# Fitting a nanobody to a STAS domain

The nanobody covers a mostly helical surface of a STAS domain-containing protein from Nonomuraea, where hydrophobic side chains lie among polar and charged ones.

Target: MLRVTVRRDRSAVVVALKGELDLHTQPLAEDAFAQVLTETAPHPSGVIADLSELTFCDSTGLSALISARHRLAADGRPLVLAGVHDRVTQVLSLTGLDRVFGCYATVAEAASALDQDG

Starting nanobody: QVQLAESGGGLVQPGGSLRLSCSASGGTFSLIAMGWYRQAPGKQRELVASILIFIGGLTNYADSVKGRFTISRDNVEKRVYLEMNNLKPEDTAVYYCNAIDMSPTYWGQGTQVTVSS

Predicted structure:
């Protein structure tokens, strides 16, 4: 089961993913990121994927995050990760994906970083 | 289950080169990456290099091997290669191929690399 919420935090948009991101739940996450792409105003400084309550992620889930990053980058908006922990952190480090995403311990830190660049 | 088959180890002089190969078979659909780890006597197993399998070819290297080692992949044959150049005695270890996913349980049997004069 995955619950997805979308909210603004200052000039950024936060997509919070709670539960399991896998083949069955991936469409919920993709729909949320697609919704961010269709919003016209005010244009966000970036998008934060809040993973602090993510309990499981597999290669399908990681692919969804990478695809969202690609689409948002084409629209001029960065995608950063917040609250990454446990095995997900380890896999990102082992693969070098932690250099591809901006990774932050908290949403507040991610939002501050995006404001400084905007 | 994923089965891993390694080859290419051996004895080489300092400054020499070796190429390791690893093939993956079985249930490989869920793999995120493949990687090479090494373990020297009395040391913990450490990551040497990894390369993404499920998407793009992003690579990652241990600082100690950057510029000397190159990981590459052949997704058609489900193989990865580690080209090791400018080998040093401290590179002496058993090298293990590993399938990287959310479970750290898939290992090859290992191939010995010895660098000595």

Every structure and binding effect here comes from a computer model, not from measurement. Each step makes swaps in the nanobody and is compared with the parent sequence, the best design so far. Residues are numbered sequentially along each chain, not by an antibody scheme.

## Tryptophan in place of Leu52 and Ile55, phenylalanine in place of Asp101

What do larger rings do in CDR2 and CDR3?

They bring a large predicted loss. In the parent sequence, Leu52 rests on target Thr95 and Leu97, Ile55 meets target Ile66, and Asp101's backbone hydrogen-bonds to target Arg87. The variant cannot be placed reliably, perhaps because of crowding.

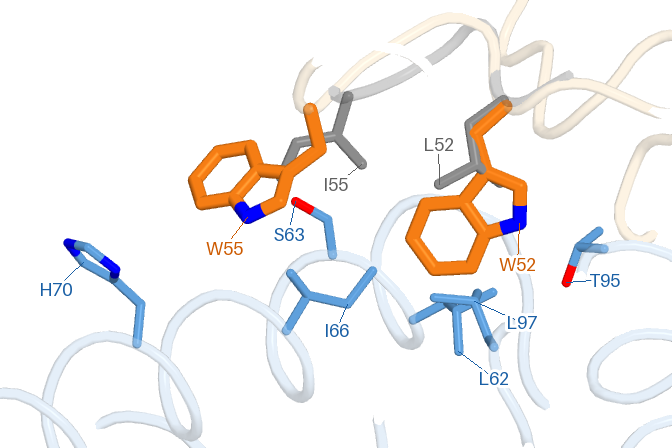
Tryptophans 52 and 55, overlaid on the earlier pose near target Ile66, Thr95 and Leu97, with old side chains gray, new ones orange and target residues blue. Only one of the repeated predictions is pictured each time, with dashes for its possible hydrogen bonds; the text follows the consensus of the predictions, so the two can differ.

## Isoleucine in place of Phe54, aspartate in place of Thr105

How does this pair fare?

Predicted binding is improved, and both swaps are kept. In CDR2, Phe54 spans target Ser59, Leu62, Ser63 and Ile66, whereas isoleucine retains just Leu62. In CDR3, Thr105 has no lasting contact, but aspartate forms a salt bridge with target Arg87. The charge pairing may help, though neither swap is tested alone.

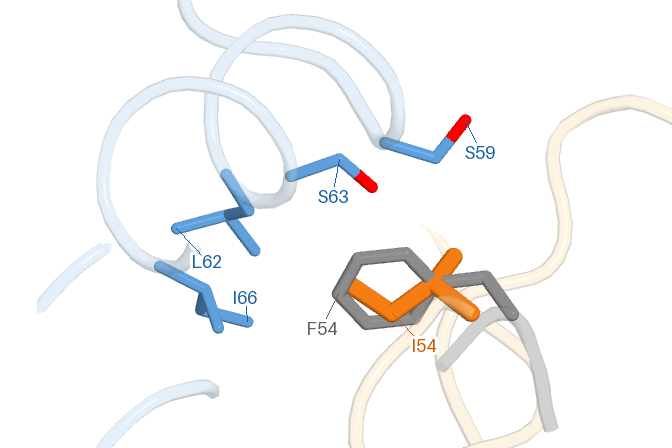
Isoleucine in place of Phe54, beside target Ser59, Leu62, Ser63 and Ile66.

## Leucine in place of Ile55, asparagine in place of Ser103

Do these modest changes matter?

Predicted affinity falls. Leucine keeps target Ile66 but trades Ser63 for Ser67. Asparagine loses Ser103's backbone hydrogen bond to target Arg87, while the nanobody's Met102 gains one. Either swap could be responsible.

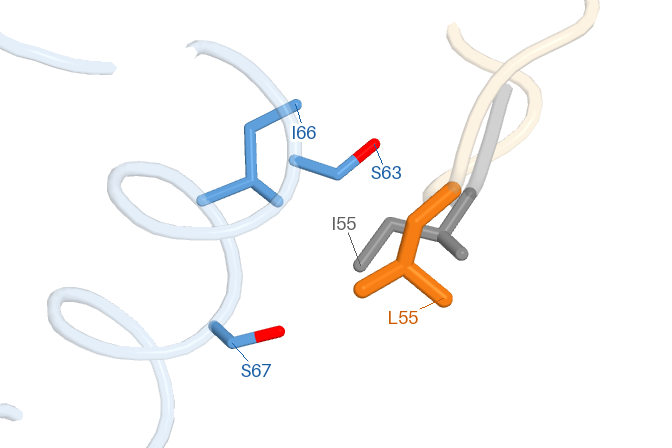
Leucine in place of Ile55, near target Ser63, Ile66 and Ser67.

## Phenylalanine in place of Leu52 and Leu58, glutamine in place of Asp105

What follows from added rings and a removed charge?

The variant comes out far behind in the prediction, with no dependable binding geometry. The parent's leucines cover target Thr95, Gly96, Leu97 and Val100, where rigid rings may fit poorly. Neutral glutamine also cannot form a salt bridge with target Arg87.

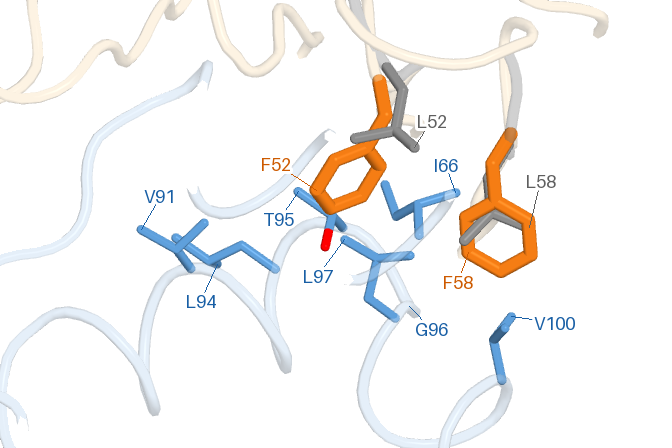
Phenylalanines 52 and 58, overlaid on the earlier pose near target Thr95, Leu97 and Val100.

## Lysine in place of Leu31, valine in place of Ile55, asparagine in place of Met102

How do swaps across all three CDRs fare?

Predicted binding is greatly reduced, and the docking becomes uncertain. Leu31 only grazes target Ser59, while Ile55 lies against target Ser63 and Ile66. Met102 reaches target Cys57, Asp58, Arg87 and Val91, which short, polar asparagine may struggle to cover.

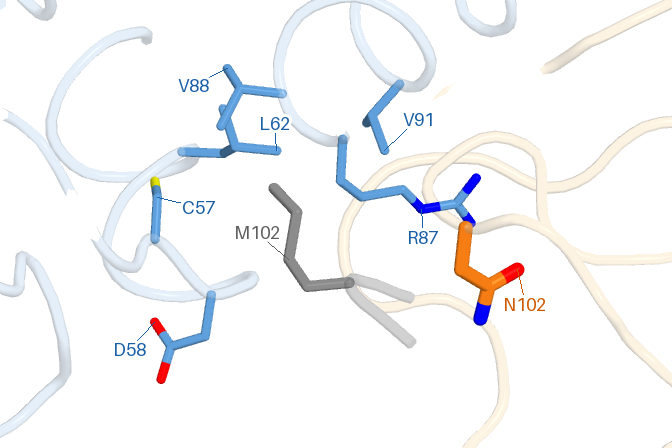
Asparagine in place of Met102, overlaid on the earlier pose near target Cys57, Arg87 and Val91.

## Threonine in place of Ser103

Does an extra methyl group in CDR3 matter?

Predicted binding is essentially unchanged, and serine stays. Both residues hydrogen-bond to target Arg87 through the backbone, which they share.

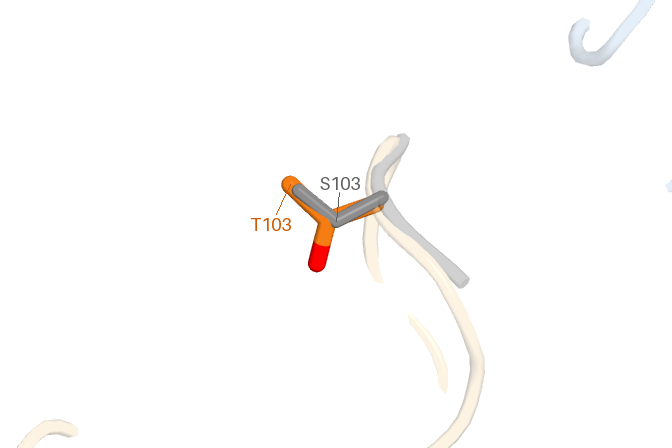
Threonine in place of Ser103, with no target residue near enough to draw.

## Glycine in place of Ser30, aspartate in place of Gly56, asparagine in place of Pro104

What happens when each CDR takes a swap?

Predicted affinity rises, and all three are carried forward. Position 30 still just brushes target Ser59. Where Gly56 has no stable contact, aspartate lies against target His70 and hydrogen-bonds to it. Asn104 gains a backbone hydrogen bond to target Arg87, as does Met102, while Ser103 loses its own. The new polar contacts plausibly help, but credit cannot be divided.

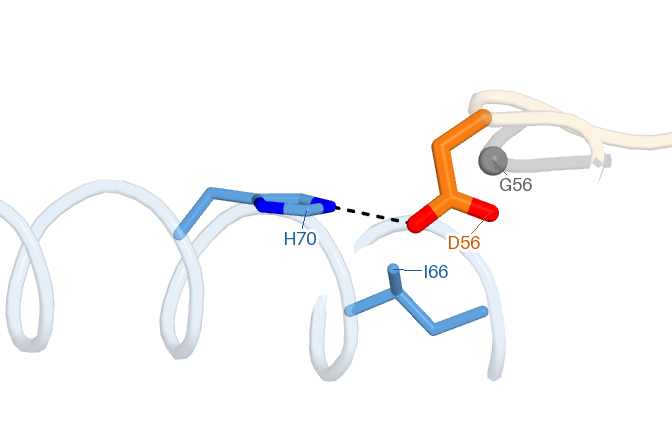
Aspartate in place of Gly56, near target Ile66 and His70.

## Tyrosine in place of Ile54, glutamine in place of Asn104

How do these longer side chains compare?

They are predicted to be very damaging. Tyrosine loses isoleucine's contact with target Leu62 and finds no lasting substitute. Glutamine preserves the backbone bond to target Arg87, so the bulky, more polar tyrosine is the likelier cause.

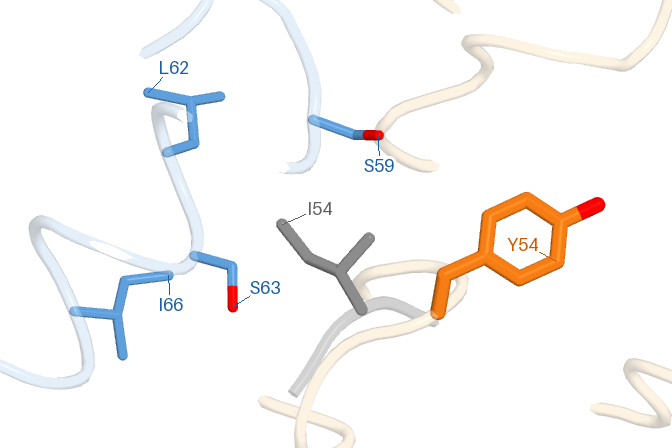
Tyrosine in place of Ile54, near target Leu62, Ser63 and Ile66.

## Tyrosine in place of Phe29, threonine in place of Leu58, alanine in place of Asp105

What is the combined effect?

Predicted affinity falls sharply, leaving no trustworthy model of the complex. Phe29 in CDR1 hardly reaches target Ser59. Threonine offers less hydrophobic surface than Leu58 to target Leu97 and Val100, and alanine cannot pair with target Arg87. Both could contribute.

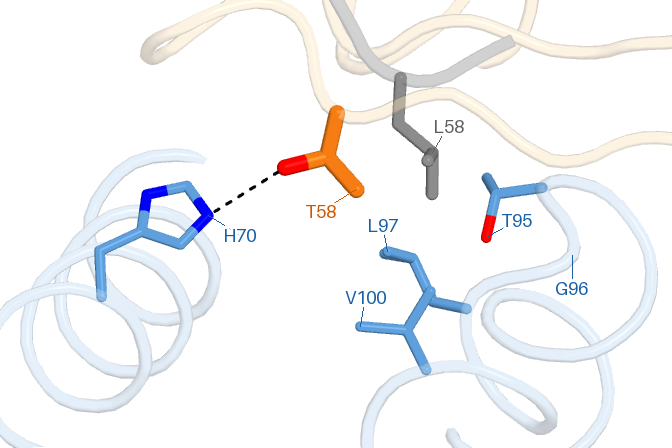
Threonine in place of Leu58, near target Leu97 and Val100.

## Isoleucine in place of Ser50

What does a hydrophobic residue do at the start of CDR2?

It is predicted to be tolerated, with no gain, and is not kept. Serine skims target Leu94 and Thr95. Isoleucine settles against Leu94, but the nanobody's Ile100 loses that contact, so the changes may cancel.

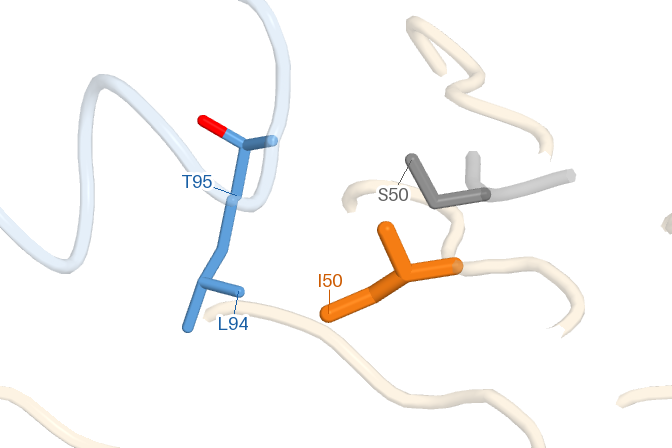
Isoleucine in place of Ser50, beside target Leu94 and Thr95.

## Threonine in place of Ile32, glutamine in place of Asn104

How does this CDR1 and CDR3 pair compare?

It comes out level in the prediction, so the parent sequence stands. Ile32 presses on target Ser59, Leu62 and Val91, which the smaller threonine only grazes. Glutamine again keeps the backbone bond to target Arg87, and its tolerance here strengthens the earlier suspicion of Tyr54.

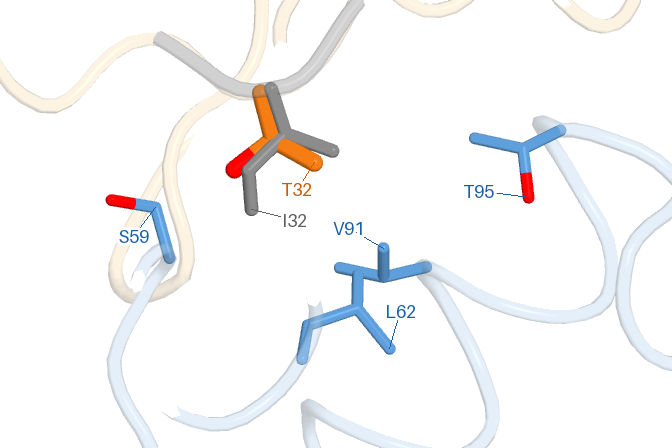
Threonine in place of Ile32, near target Ser59, Leu62 and Val91.

## Isoleucine in place of Gly30, valine in place of Leu52, phenylalanine in place of Ile54

Where does this hydrophobic trio land?

The result is a large predicted loss. Position 30 remains marginal, and phenylalanine recovers the starting design's broad contact, from target Ser59 to Ile66. Valine keeps target Thr95 but falls short of Leu97, a possible cause that is not isolated.

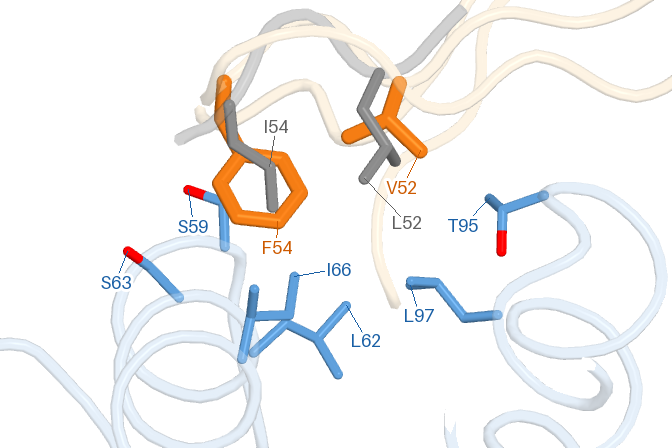
Phenylalanine 54 and valine 52, near target Leu62, Ile66, Thr95 and Leu97.

## Valine in place of Ile32

What does trimming one carbon from CDR1 do?

It gives a predicted gain, and valine joins the parent sequence. It keeps target Ser59 and Leu62 but releases Val91. Framework Asn60 regains a hydrogen bond to target Leu94's backbone, and Met102 loses its bond to target Arg87. Both shifts also accompany threonine, so the contacts do not fully explain the gain.

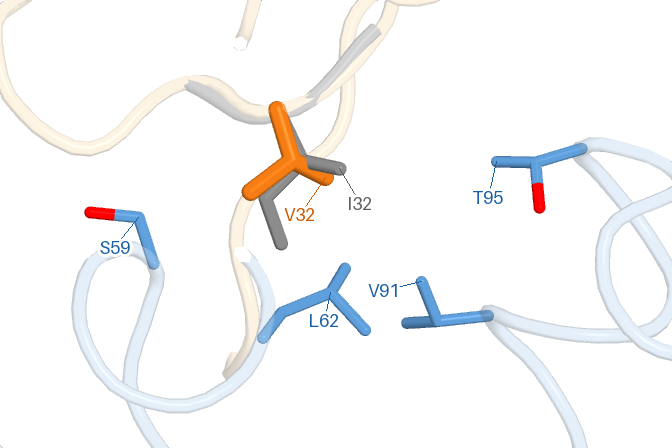
Valine in place of Ile32, near target Ser59, Leu62 and Val91.

## Threonine in place of Ser103, in the current parent sequence

Does the altered background change the answer?

Predicted affinity holds steady, and serine remains. Either residue now makes only glancing contact with target Arg87.

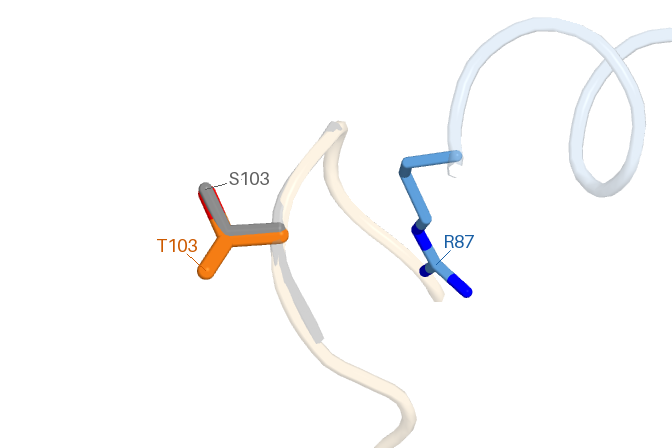
Threonine in place of Ser103, near target Arg87.

## Proline in place of Ser103

How does CDR3 take proline here?

Predicted binding is reduced. Contact with target Arg87 stays marginal, while the nanobody's Ile100 leaves target Leu94 and Met102 regains its bond to Arg87. Proline restricts the backbone and may reshape the loop.

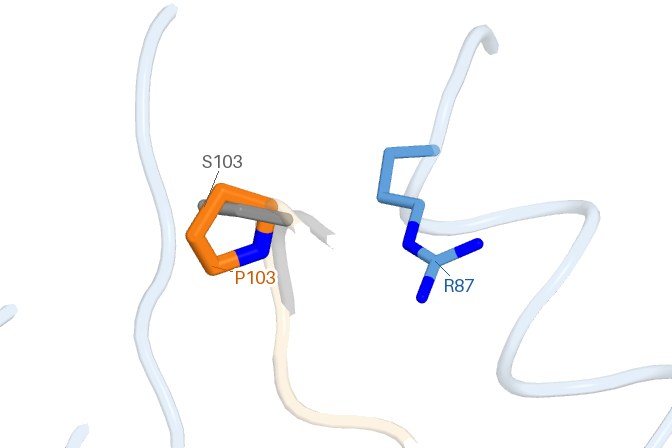
Proline in place of Ser103, near target Arg87.

## Tyrosine in place of Phe29, lysine in place of Ile54, serine in place of Asn104

What comes of this combination?

It falls far behind in the prediction. Tyrosine newly brushes target Leu23 and Ser59, and serine keeps the backbone bond to target Arg87. Lysine gives up isoleucine's contacts with target Leu62 and Ser63, and Asp56 loses its bond to target His70. A charge probably suits the surface around Leu62 poorly.

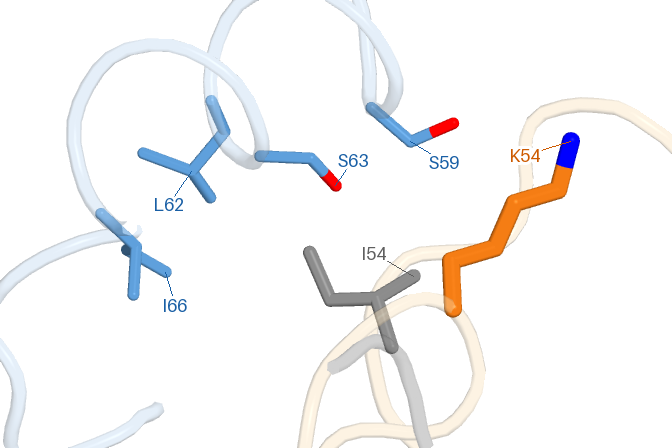
Lysine in place of Ile54, near target Ser59, Leu62 and Ser63.

## Glycine in place of Ile55, isoleucine in place of Ser103, proline in place of Asn104

How do CDR2 and CDR3 respond?

The prediction shows a loss. Glycine has no side chain to meet target Ile66, though Ile54 takes up that contact, and Asp56's bond to target His70 disappears. Position 103 stays peripheral, while proline forfeits Asn104's backbone bond to target Arg87. Several of these changes may contribute.

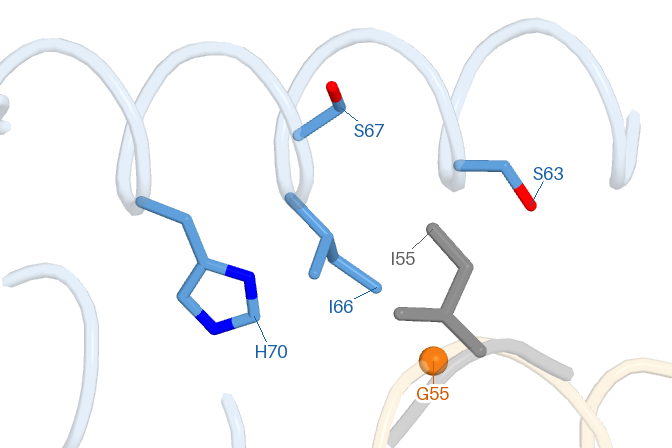
Glycine in place of Ile55, near target Ile66 and His70.

## What this target wants from a binder

The best design carries Gly30, Val32, Ile54, Asp56, Asn104 and Asp105. Its interface is confidently modelled, and its predicted binding is greatly improved over the start.

Final nanobody: QVQLAESGGGLVQPGGSLRLSCSASGGTFGLVAMGWYRQAPGKQRELVASILIIIDGLTNYADSVKGRFTISRDNVEKRVYLEMNNLKPEDTAVYYCNAIDMSNDYWGQGTQVTVSS

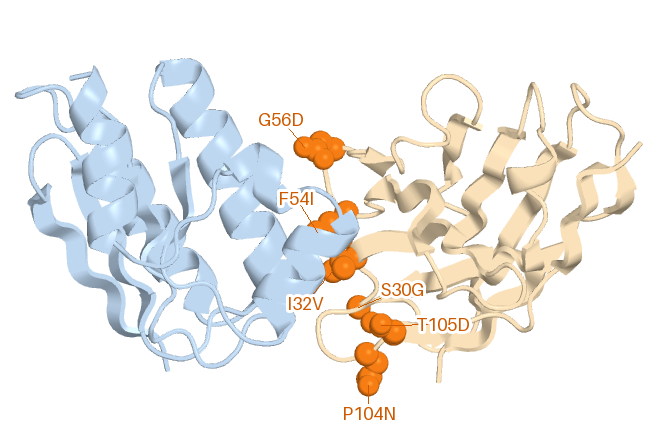
The final complex, with the target pale blue, the nanobody pale orange and changed side chains as orange spheres.

The predictions favor an aliphatic center: Val32 and Ile54 against target Leu62, Ile55 against Ile66, and Leu52 and Leu58 around Leu97. In CDR3, Ile100 and Met102 cover target Val91 and its neighbors.

Around this center, they favor polar partners: Asp56 for target His70, Asp105 and the CDR3 backbone for Arg87, Ser50 and Asn60 for Leu94's backbone, and Asn60 also for Arg99.

They disfavor proline at nanobody position 103. Less certainly, because these swaps come in groups, they argue against rings at 52, 55 and 58, tyrosine or lysine at 54, shortening the hydrophobic side chains at 52, 55, 58 and 102, and removing the charge at 105.